# Mutations in a minibinder against Colwellia RraB

The target was the ribonuclease E inhibitor RraB from Colwellia.

Target sequence: MRKITLLTLVLISICGCSTKQINLEPSPFNYLKADQSLIELLIQKGSNAKKVHWVSFMVDCKSQQQVAEIISRAKVVGFDDDYIFYSEKRKLWSSSLSAYMKLNLSEISSFRAKLMPLIPSNSCETVGWGASVEM

Starting minibinder: NSDALENGSVALAVTEEDDNDSELIEQMQNLAELFSAEQAAGFFFSQAKHNELLKKKFAKYMKKEEGVDEEEALKDDELLKEYVQKAFAKIKQ

The predicted pose of the binder on its target:
Amino acid sequence: MRKITLLTLVLISICGCSTKQINLEPSPFNYLKADQSLIELLIQKGSNAKKVHWVSFMVDCKSQQQVAEIISRAKVVGFDDDYIFYSEKRKLWSSSLSAYMKLNLSEISSFRAKLMPLIPSNSCETVGWGASVEM
Amino acid sequence: NSDALENGSVALAVTEEDDNDSELIEQMQNLAELFSAEQAAGFFFSQAKHNELLKKKFAKYMKKEEGVDEEEALKDDELLKEYVQKAFAKIKQ
Repeated sequence: MRKITLLTLVLISICGCSTKQINLEPSPFNYLKADQSLIELLIQKGSNAKKVHWVSFMVDCKSQQQVAEIISRAKVVGFDDDYIFYSEKRKLWSSSLSAYMKLNLSEISSFRAKLMPLIPSNSCETVGWGASVEM
Repeated sequence: NSDALENGSVALAVTEEDDNDSELIEQMQNLAELFSAEQAAGFFFSQAKHNELLKKKFAKYMKKEEGVDEEEALKDDELLKEYVQKAFAKIKQ
């Protein structure tokens, strides 16, 4: 085997327990810096940044209908995937919205910008994004 | 805070051609520590549908752990979904 297993998992959680407006504070969390760091990590672990990667943005919602609506709207703007998993313990419905893109900040940011307005922040939240290494 | 990723981003870097199932198990356990069982299963299922090596490694894992026919897991996304959900539910036990 000439390929190396990339086992790196990095969790970044938004502690957005604010009762204020539903939108996360615009860029006080530096999404660009966080995304660049994750891209660099994937490349360090063996990804070829010029190859397309199946990139998944994860979402949770309080109702199945909200997740289904987000999936339907996200498909219009270039995302795919329509699985919906339910956690009886957390009472939350989970999915990811995914698309093929290269590992660069411009593409990650472009897809994030398409997805975030579709997510009602008072009843849904994003968890982050991830991808598998592509050599 | 660290130079690592902050708020709202999570990386899963998966895939090895190594036949050693222990690395896949560790990676699935790490996912399960970072996410709920359902989030981890959903993300993993999405990746496996779109990464043939990951799907193959998972099918091999399921054959060893549950006696599932490897070829069946590779051919049907609904069965893959079911098996992934089962695997992550067990890991979260």

All structures here were computed, and every binding outcome was inferred from them rather than measured.

## The N-terminal loop

The mutant D3->N + N7->D ranked higher than the starting design and became the running best. Binder D3 had made no lasting contact, whereas N3 lay against target K45 and hydrogen-bonded to it. Position 7 went from grazing target Y31 to resting on F29. The binder also repositioned, with its S9 bonding to the backbone of target W129 and its K49 forming a salt bridge with target D82. Either mutation, or the new placement, could have supplied the gain.

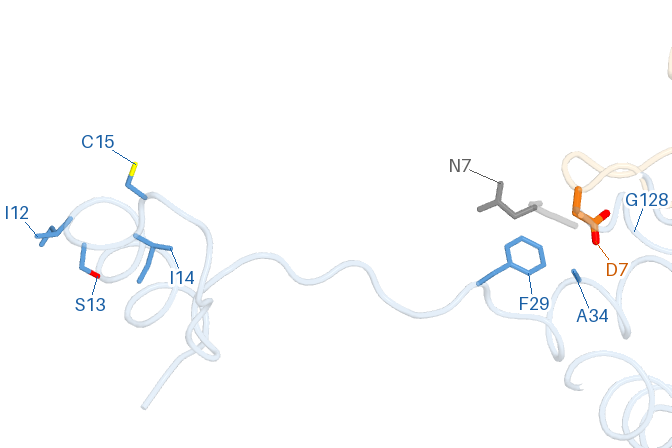
Binder N7->D near target F29, A34 and G128, with the old side chain gray, the new one orange and target residues blue. Dashes in these pictures mark polar contacts in a single prediction; the text counts only contacts that most of the models share.

With D7->G + Q85->E, predicted binding was weaker than for the running best. Binder G7 gave up target F29 and only brushed V127 and G128, while position 85, in helix 5, stayed against target F85. The binder moved, and its N3 and L5 lost target K45 and S37, respectively. Glycine may have loosened the loop, although the new charge at 85 could also have contributed.

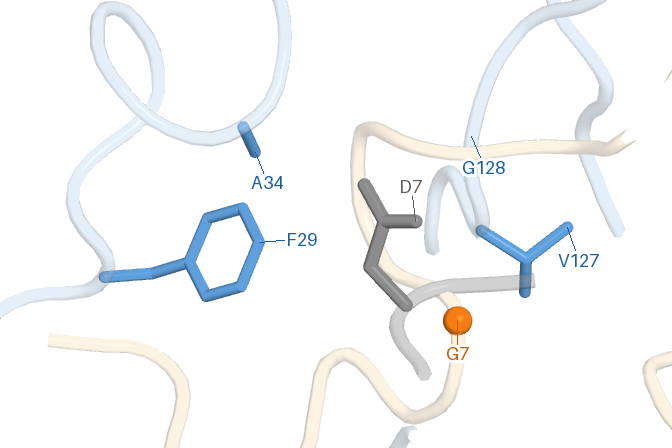
Binder D7->G with target F29, A34, V127 and G128.

## The binder strand and helix 2

L12->D + F43->W came out far behind in the prediction. Binder L12 had lain against target S132 and formed backbone hydrogen bonds with A131 and V133, pairing the binder's strand with the target's. D12 kept none of this, consistent with aspartate's low preference for strands. In helix 2, binder F43 had covered target S56, M58 and G130; the larger W43 lost S56, and the binder settled differently. Both changes were plausible causes.

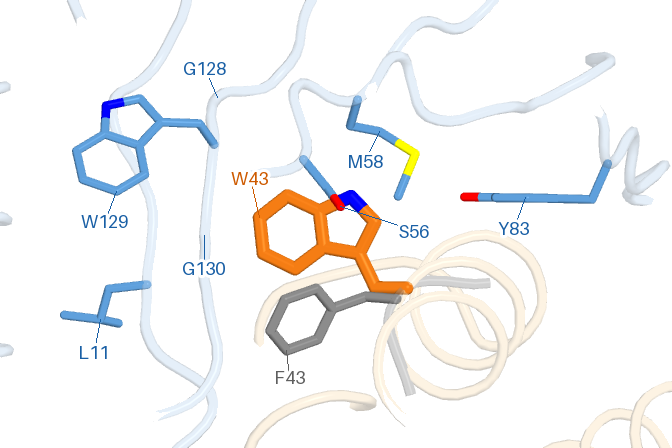
Binder F43->W near target S56, M58 and G130, with the old binder superimposed on the new pose.

A11->I + N51->F was also predicted to impair binding severely. The small binder A11 had fitted against L41 and L42 on a target helix, but in the rearranged complex I11 met target L6, T8 and K45 instead. Binder N51 had hydrogen-bonded to target E134 and the V133 backbone, whereas F51 offered only nonpolar contact with L7, S132 and E134. Crowding at 11 and the loss of polar anchoring at 51 may both have mattered.

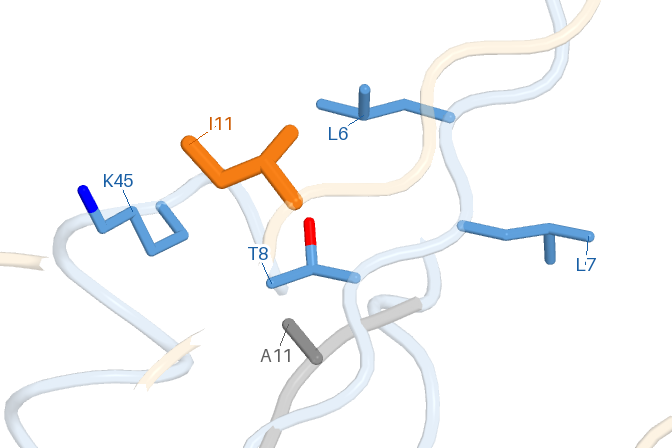
Binder A11->I near target L6, T8 and K45, with the old binder superimposed on the new pose.

The mutant S2->E + F43->K ranked far lower than the running best. Binder position 2 remained at the fringe of target L41 and K45. K43 retained only target M58 from the phenylalanine's patch, and the nearby binder F35 lost target M58 and V127. A charged, flexible side chain probably could not replace the ring in this largely nonpolar cluster, though it was not tested alone.

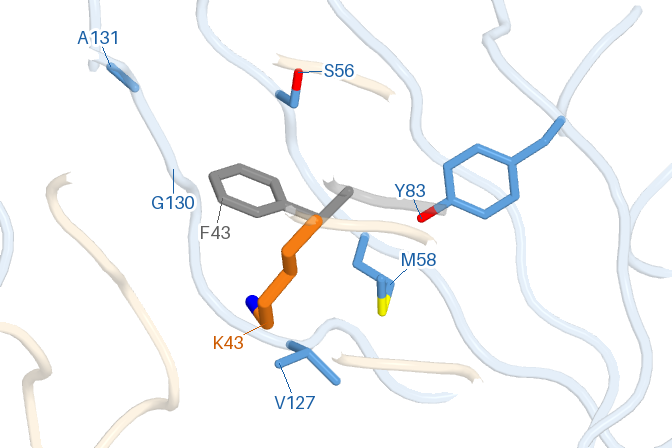
Binder F43->K with target S56, M58, V127 and G130.

## Helix 2 and the flanking contacts

For E38->D + F45->I + L54->F, predicted binding was much weaker. Binder E38 had stretched along target F85, Y86 and S87 and hydrogen-bonded to S87; the shorter D38 reached only F85. Binder S36 and Q39 also lost target R90. Binder I45 kept target Y83 and added F85, and position 54 still only skimmed target S132. The losses clustered around 38, but the other mutations may have shared responsibility.

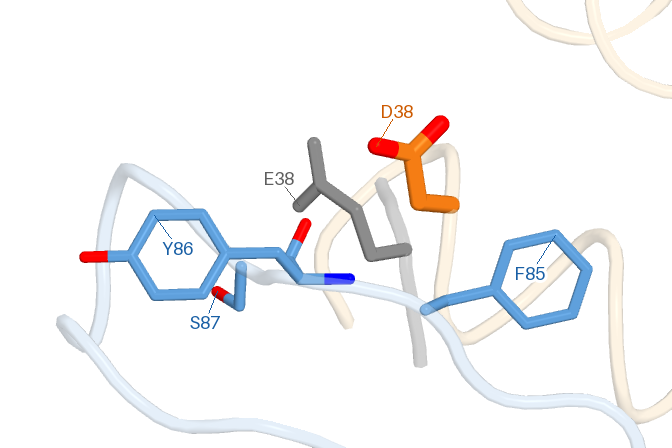
Binder E38->D beside target F85, Y86 and S87.

S2->T + D7->H + E38->K was expected to hurt. Binder T2 made no persistent contact, and H7 traded target F29 for a glancing approach to V127. K38 kept only target F85, losing Y86 and the bond to S87; its positive charge may also have been unwelcome near target R90. A new backbone bond between binder G8 and target V127 evidently did not compensate.

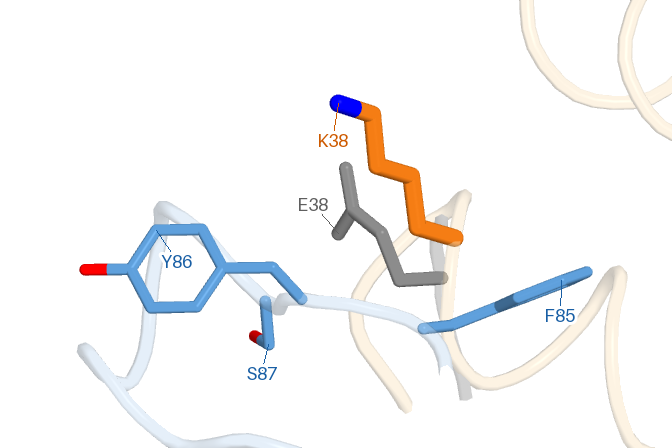
Binder E38->K beside target F85, Y86 and S87.

L5->Y + S46->A + Q85->L left predicted binding about the same, and the running best was retained. Binder position 5 left target S37 and L38, and the tyrosine lay among F29, Y31, R112, G128 and W129, hydrogen-bonding to R112. Binder A46 lost the serine's bonds to target W54 and D81 and rested against D82 and Y83. Binder L85 still touched target F85. Gains and losses may have cancelled, or these positions may simply have been tolerant.

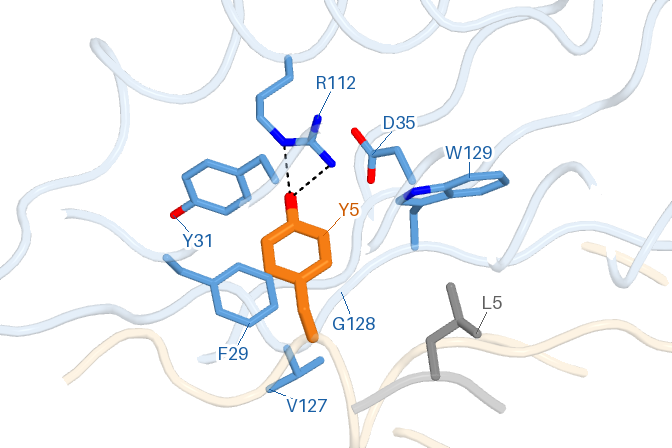
Binder L5->Y among target F29, Y31, R112 and W129, with the old binder superimposed on the new pose.

The combination E38->D + F45->Y + Q47->N ranked lower. Binder D38 touched target Y86 and S87 but lost F85 and the S87 hydrogen bond, while Y45 kept the existing contact with target Y83. Binder Q47 had bonded to target W54, S56 and S132 and lain against A131; N47 reached only S132. Shortening two polar side chains thinned the hydrogen bonding, although neither effect was isolated.

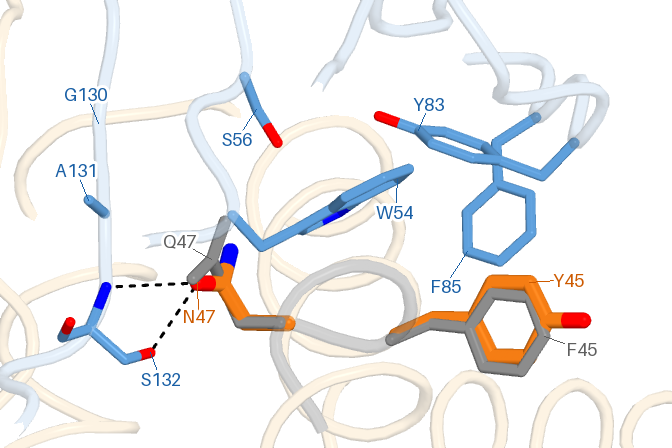
Binder Q47->N + F45->Y with target W54, S56, Y83 and S132.

E38->V + A41->E came out behind in the prediction. Binder V38 still contacted target F85, Y86 and S87, but had no polar group to bond with S87. Binder E41 stayed against target F85, placing a carboxylate beside the ring where a methyl group had been. Either the missing bond or the added charge could have explained the decline.

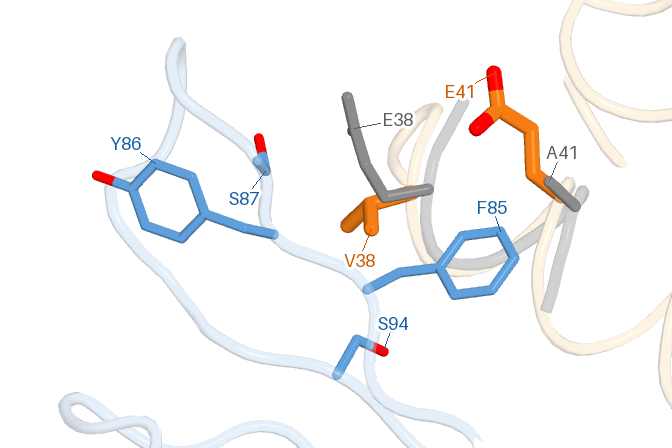
Binder E38->V + A41->E with target F85, Y86, S87 and S94.

Predicted binding was also weaker with L5->D + E38->D. Binder D5 exchanged nonpolar contact with target S37 and L38 for a salt bridge with K33, and D38 again lost target F85 and the S87 bond. The binder changed position, and its S9 no longer bonded to the target W129 backbone. The salt bridge was apparently insufficient to offset these losses.

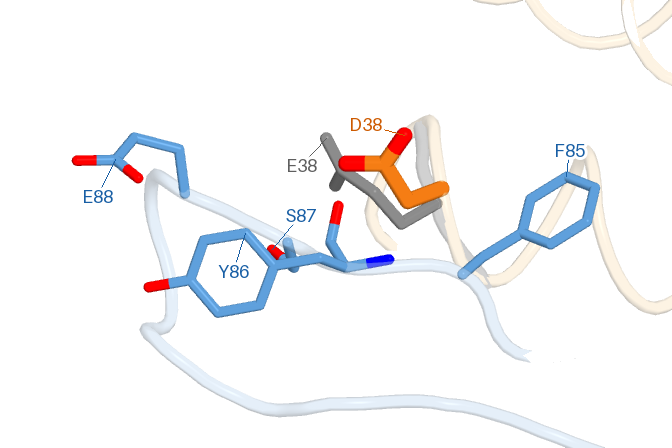
Binder E38->D near target F85, Y86 and S87, with the old binder superimposed on the new pose.

F43->V + F45->M was predicted to impair binding greatly. In an altered pose, binder V43 touched target L11 and M58 but not S56 or G130, whereas M45 preserved the contact with target Y83. Larger, charged and smaller residues at binder position 43 had now all accompanied steep declines. Each came with another mutation, but together they suggested a close fit for phenylalanine.

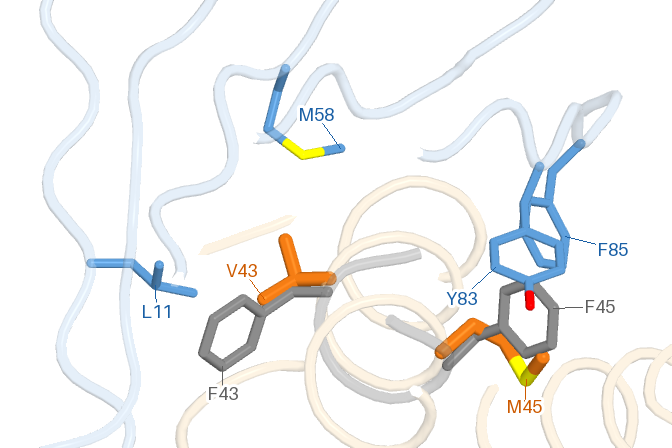
Binder F43->V + F45->M near target L11, M58 and Y83, with the old binder superimposed on the new pose.

A41->L + Q47->S + Q85->M ranked about level with the running best and was not carried forward. Binder L41 maintained contact with target F85, which M85 only grazed. Binder S47 lost all of the glutamine's hydrogen bonds, while binder E38 gained a salt bridge with target R90 and Q39 reached target M58. The Q47 network thus appeared dispensable in this setting, which cautioned against blaming N47 for the earlier decline.

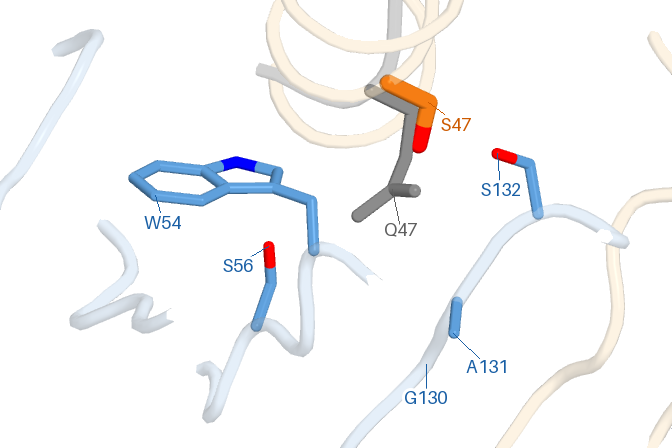
Binder Q47->S with target W54, S56, A131 and S132.

L5->S + D7->G + E38->D was expected to hurt. Binder S5 made no steady use of the leucine's site, G7 lost target F29, and in the repositioned complex binder A11 lost target L41. Here D38 kept the hydrogen bond to target S87, though not the F85 contact. That bond was therefore not enough to rescue a mutant whose N-terminal loop had largely let go.

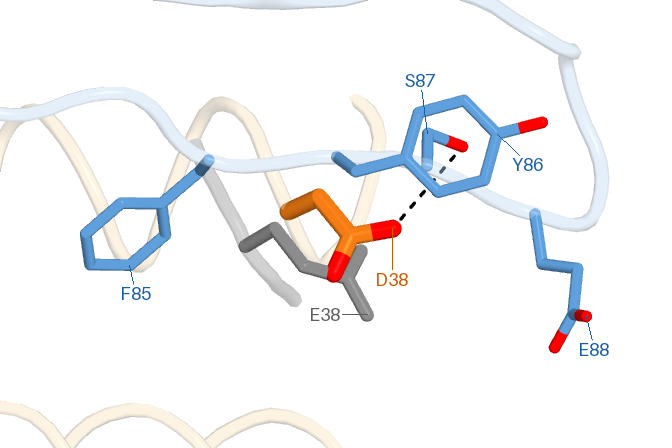
Binder E38->D beside target F85, Y86, S87 and E88.

## The strand and the periphery

V10->F + A73->L + V84->A ranked higher and became the running best. Binder F10 made the same backbone hydrogen bonds to target W129 and A131 as valine had, and positions 73 and 84, in helices 4 and 5, stayed off the interface. Elsewhere, binder S9 gained target L38, and Q39 gained M58 and a bond to Y83 while leaving R90. Binder N3 lost target K45, so that contact was evidently not essential. The mutated residues' own contacts did not explain the improvement, which may have arisen indirectly through the binder's fold.

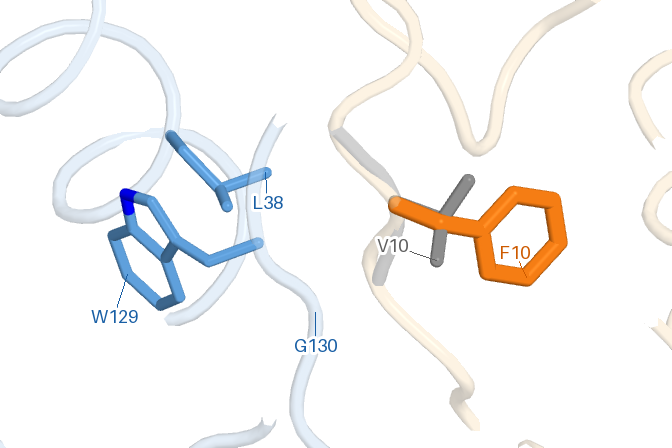
Binder V10->F with target L38, W129 and G130.

K75->N + E82->K made no appreciable difference to the prediction, and the running best stood. Neither binder position, in helix 4 or helix 5, engaged the target before or after mutation, consistent with charge changes being tolerated there.

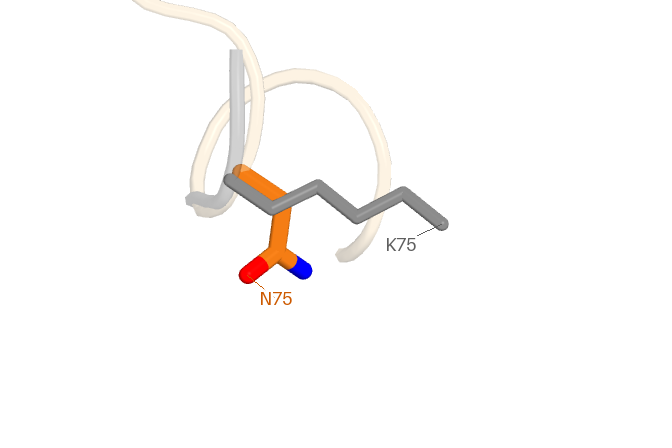
Binder K75->N, with no target residue close enough to be drawn.

## The interface as a whole

The best design overall carried D3->N + N7->D + V10->F + A73->L + V84->A. It ranked far higher than the starting design, and its interface was predicted with confidence.

Final minibinder: NSNALEDGSFALAVTEEDDNDSELIEQMQNLAELFSAEQAAGFFFSQAKHNELLKKKFAKYMKKEEGVDEEELLKDDELLKEYAQKAFAKIKQ

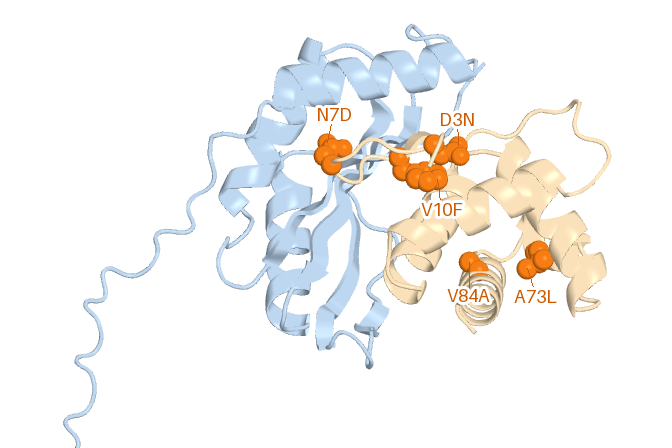
The whole final complex, with the target pale blue, the binder pale orange and side chains that differ from the start as orange spheres.

The predictions favored a binder that paired a strand with the target and laid a helix across its sheet, although no mutation was tested alone. Binder F10 and L12 supplied backbone bonds to target W129, A131 and V133, with a small A11 facing target L41 and L42. Aspartate at 12 and isoleucine at 11 each appeared in a mutant that ranked far lower. In the preceding binder loop, the favored residues were aspartate at 7, against target F29, and a large, uncharged side chain at 5, rather than aspartate or serine.

On binder helix 2, the clearest preference was for phenylalanine at 43, covering target S56, M58 and G130 next to binder F35. Glutamate at 38 combined the length to span target F85 to S87 with a hydrogen-bonding tip, and every mutant with aspartate, lysine or valine there ranked lower. Binder Q39, K49, H50 and N51 added polar contacts with target D60, D82, Y100 and E134, respectively. Binder positions 41, 46, 47 and 85 appeared more tolerant, though glutamate at 41 or 85, beside target F85, occurred only in mutants that fell behind. The predictions thus favored keeping the strand pairing, F43 and E38, and avoiding new charges on the nonpolar parts of the interface.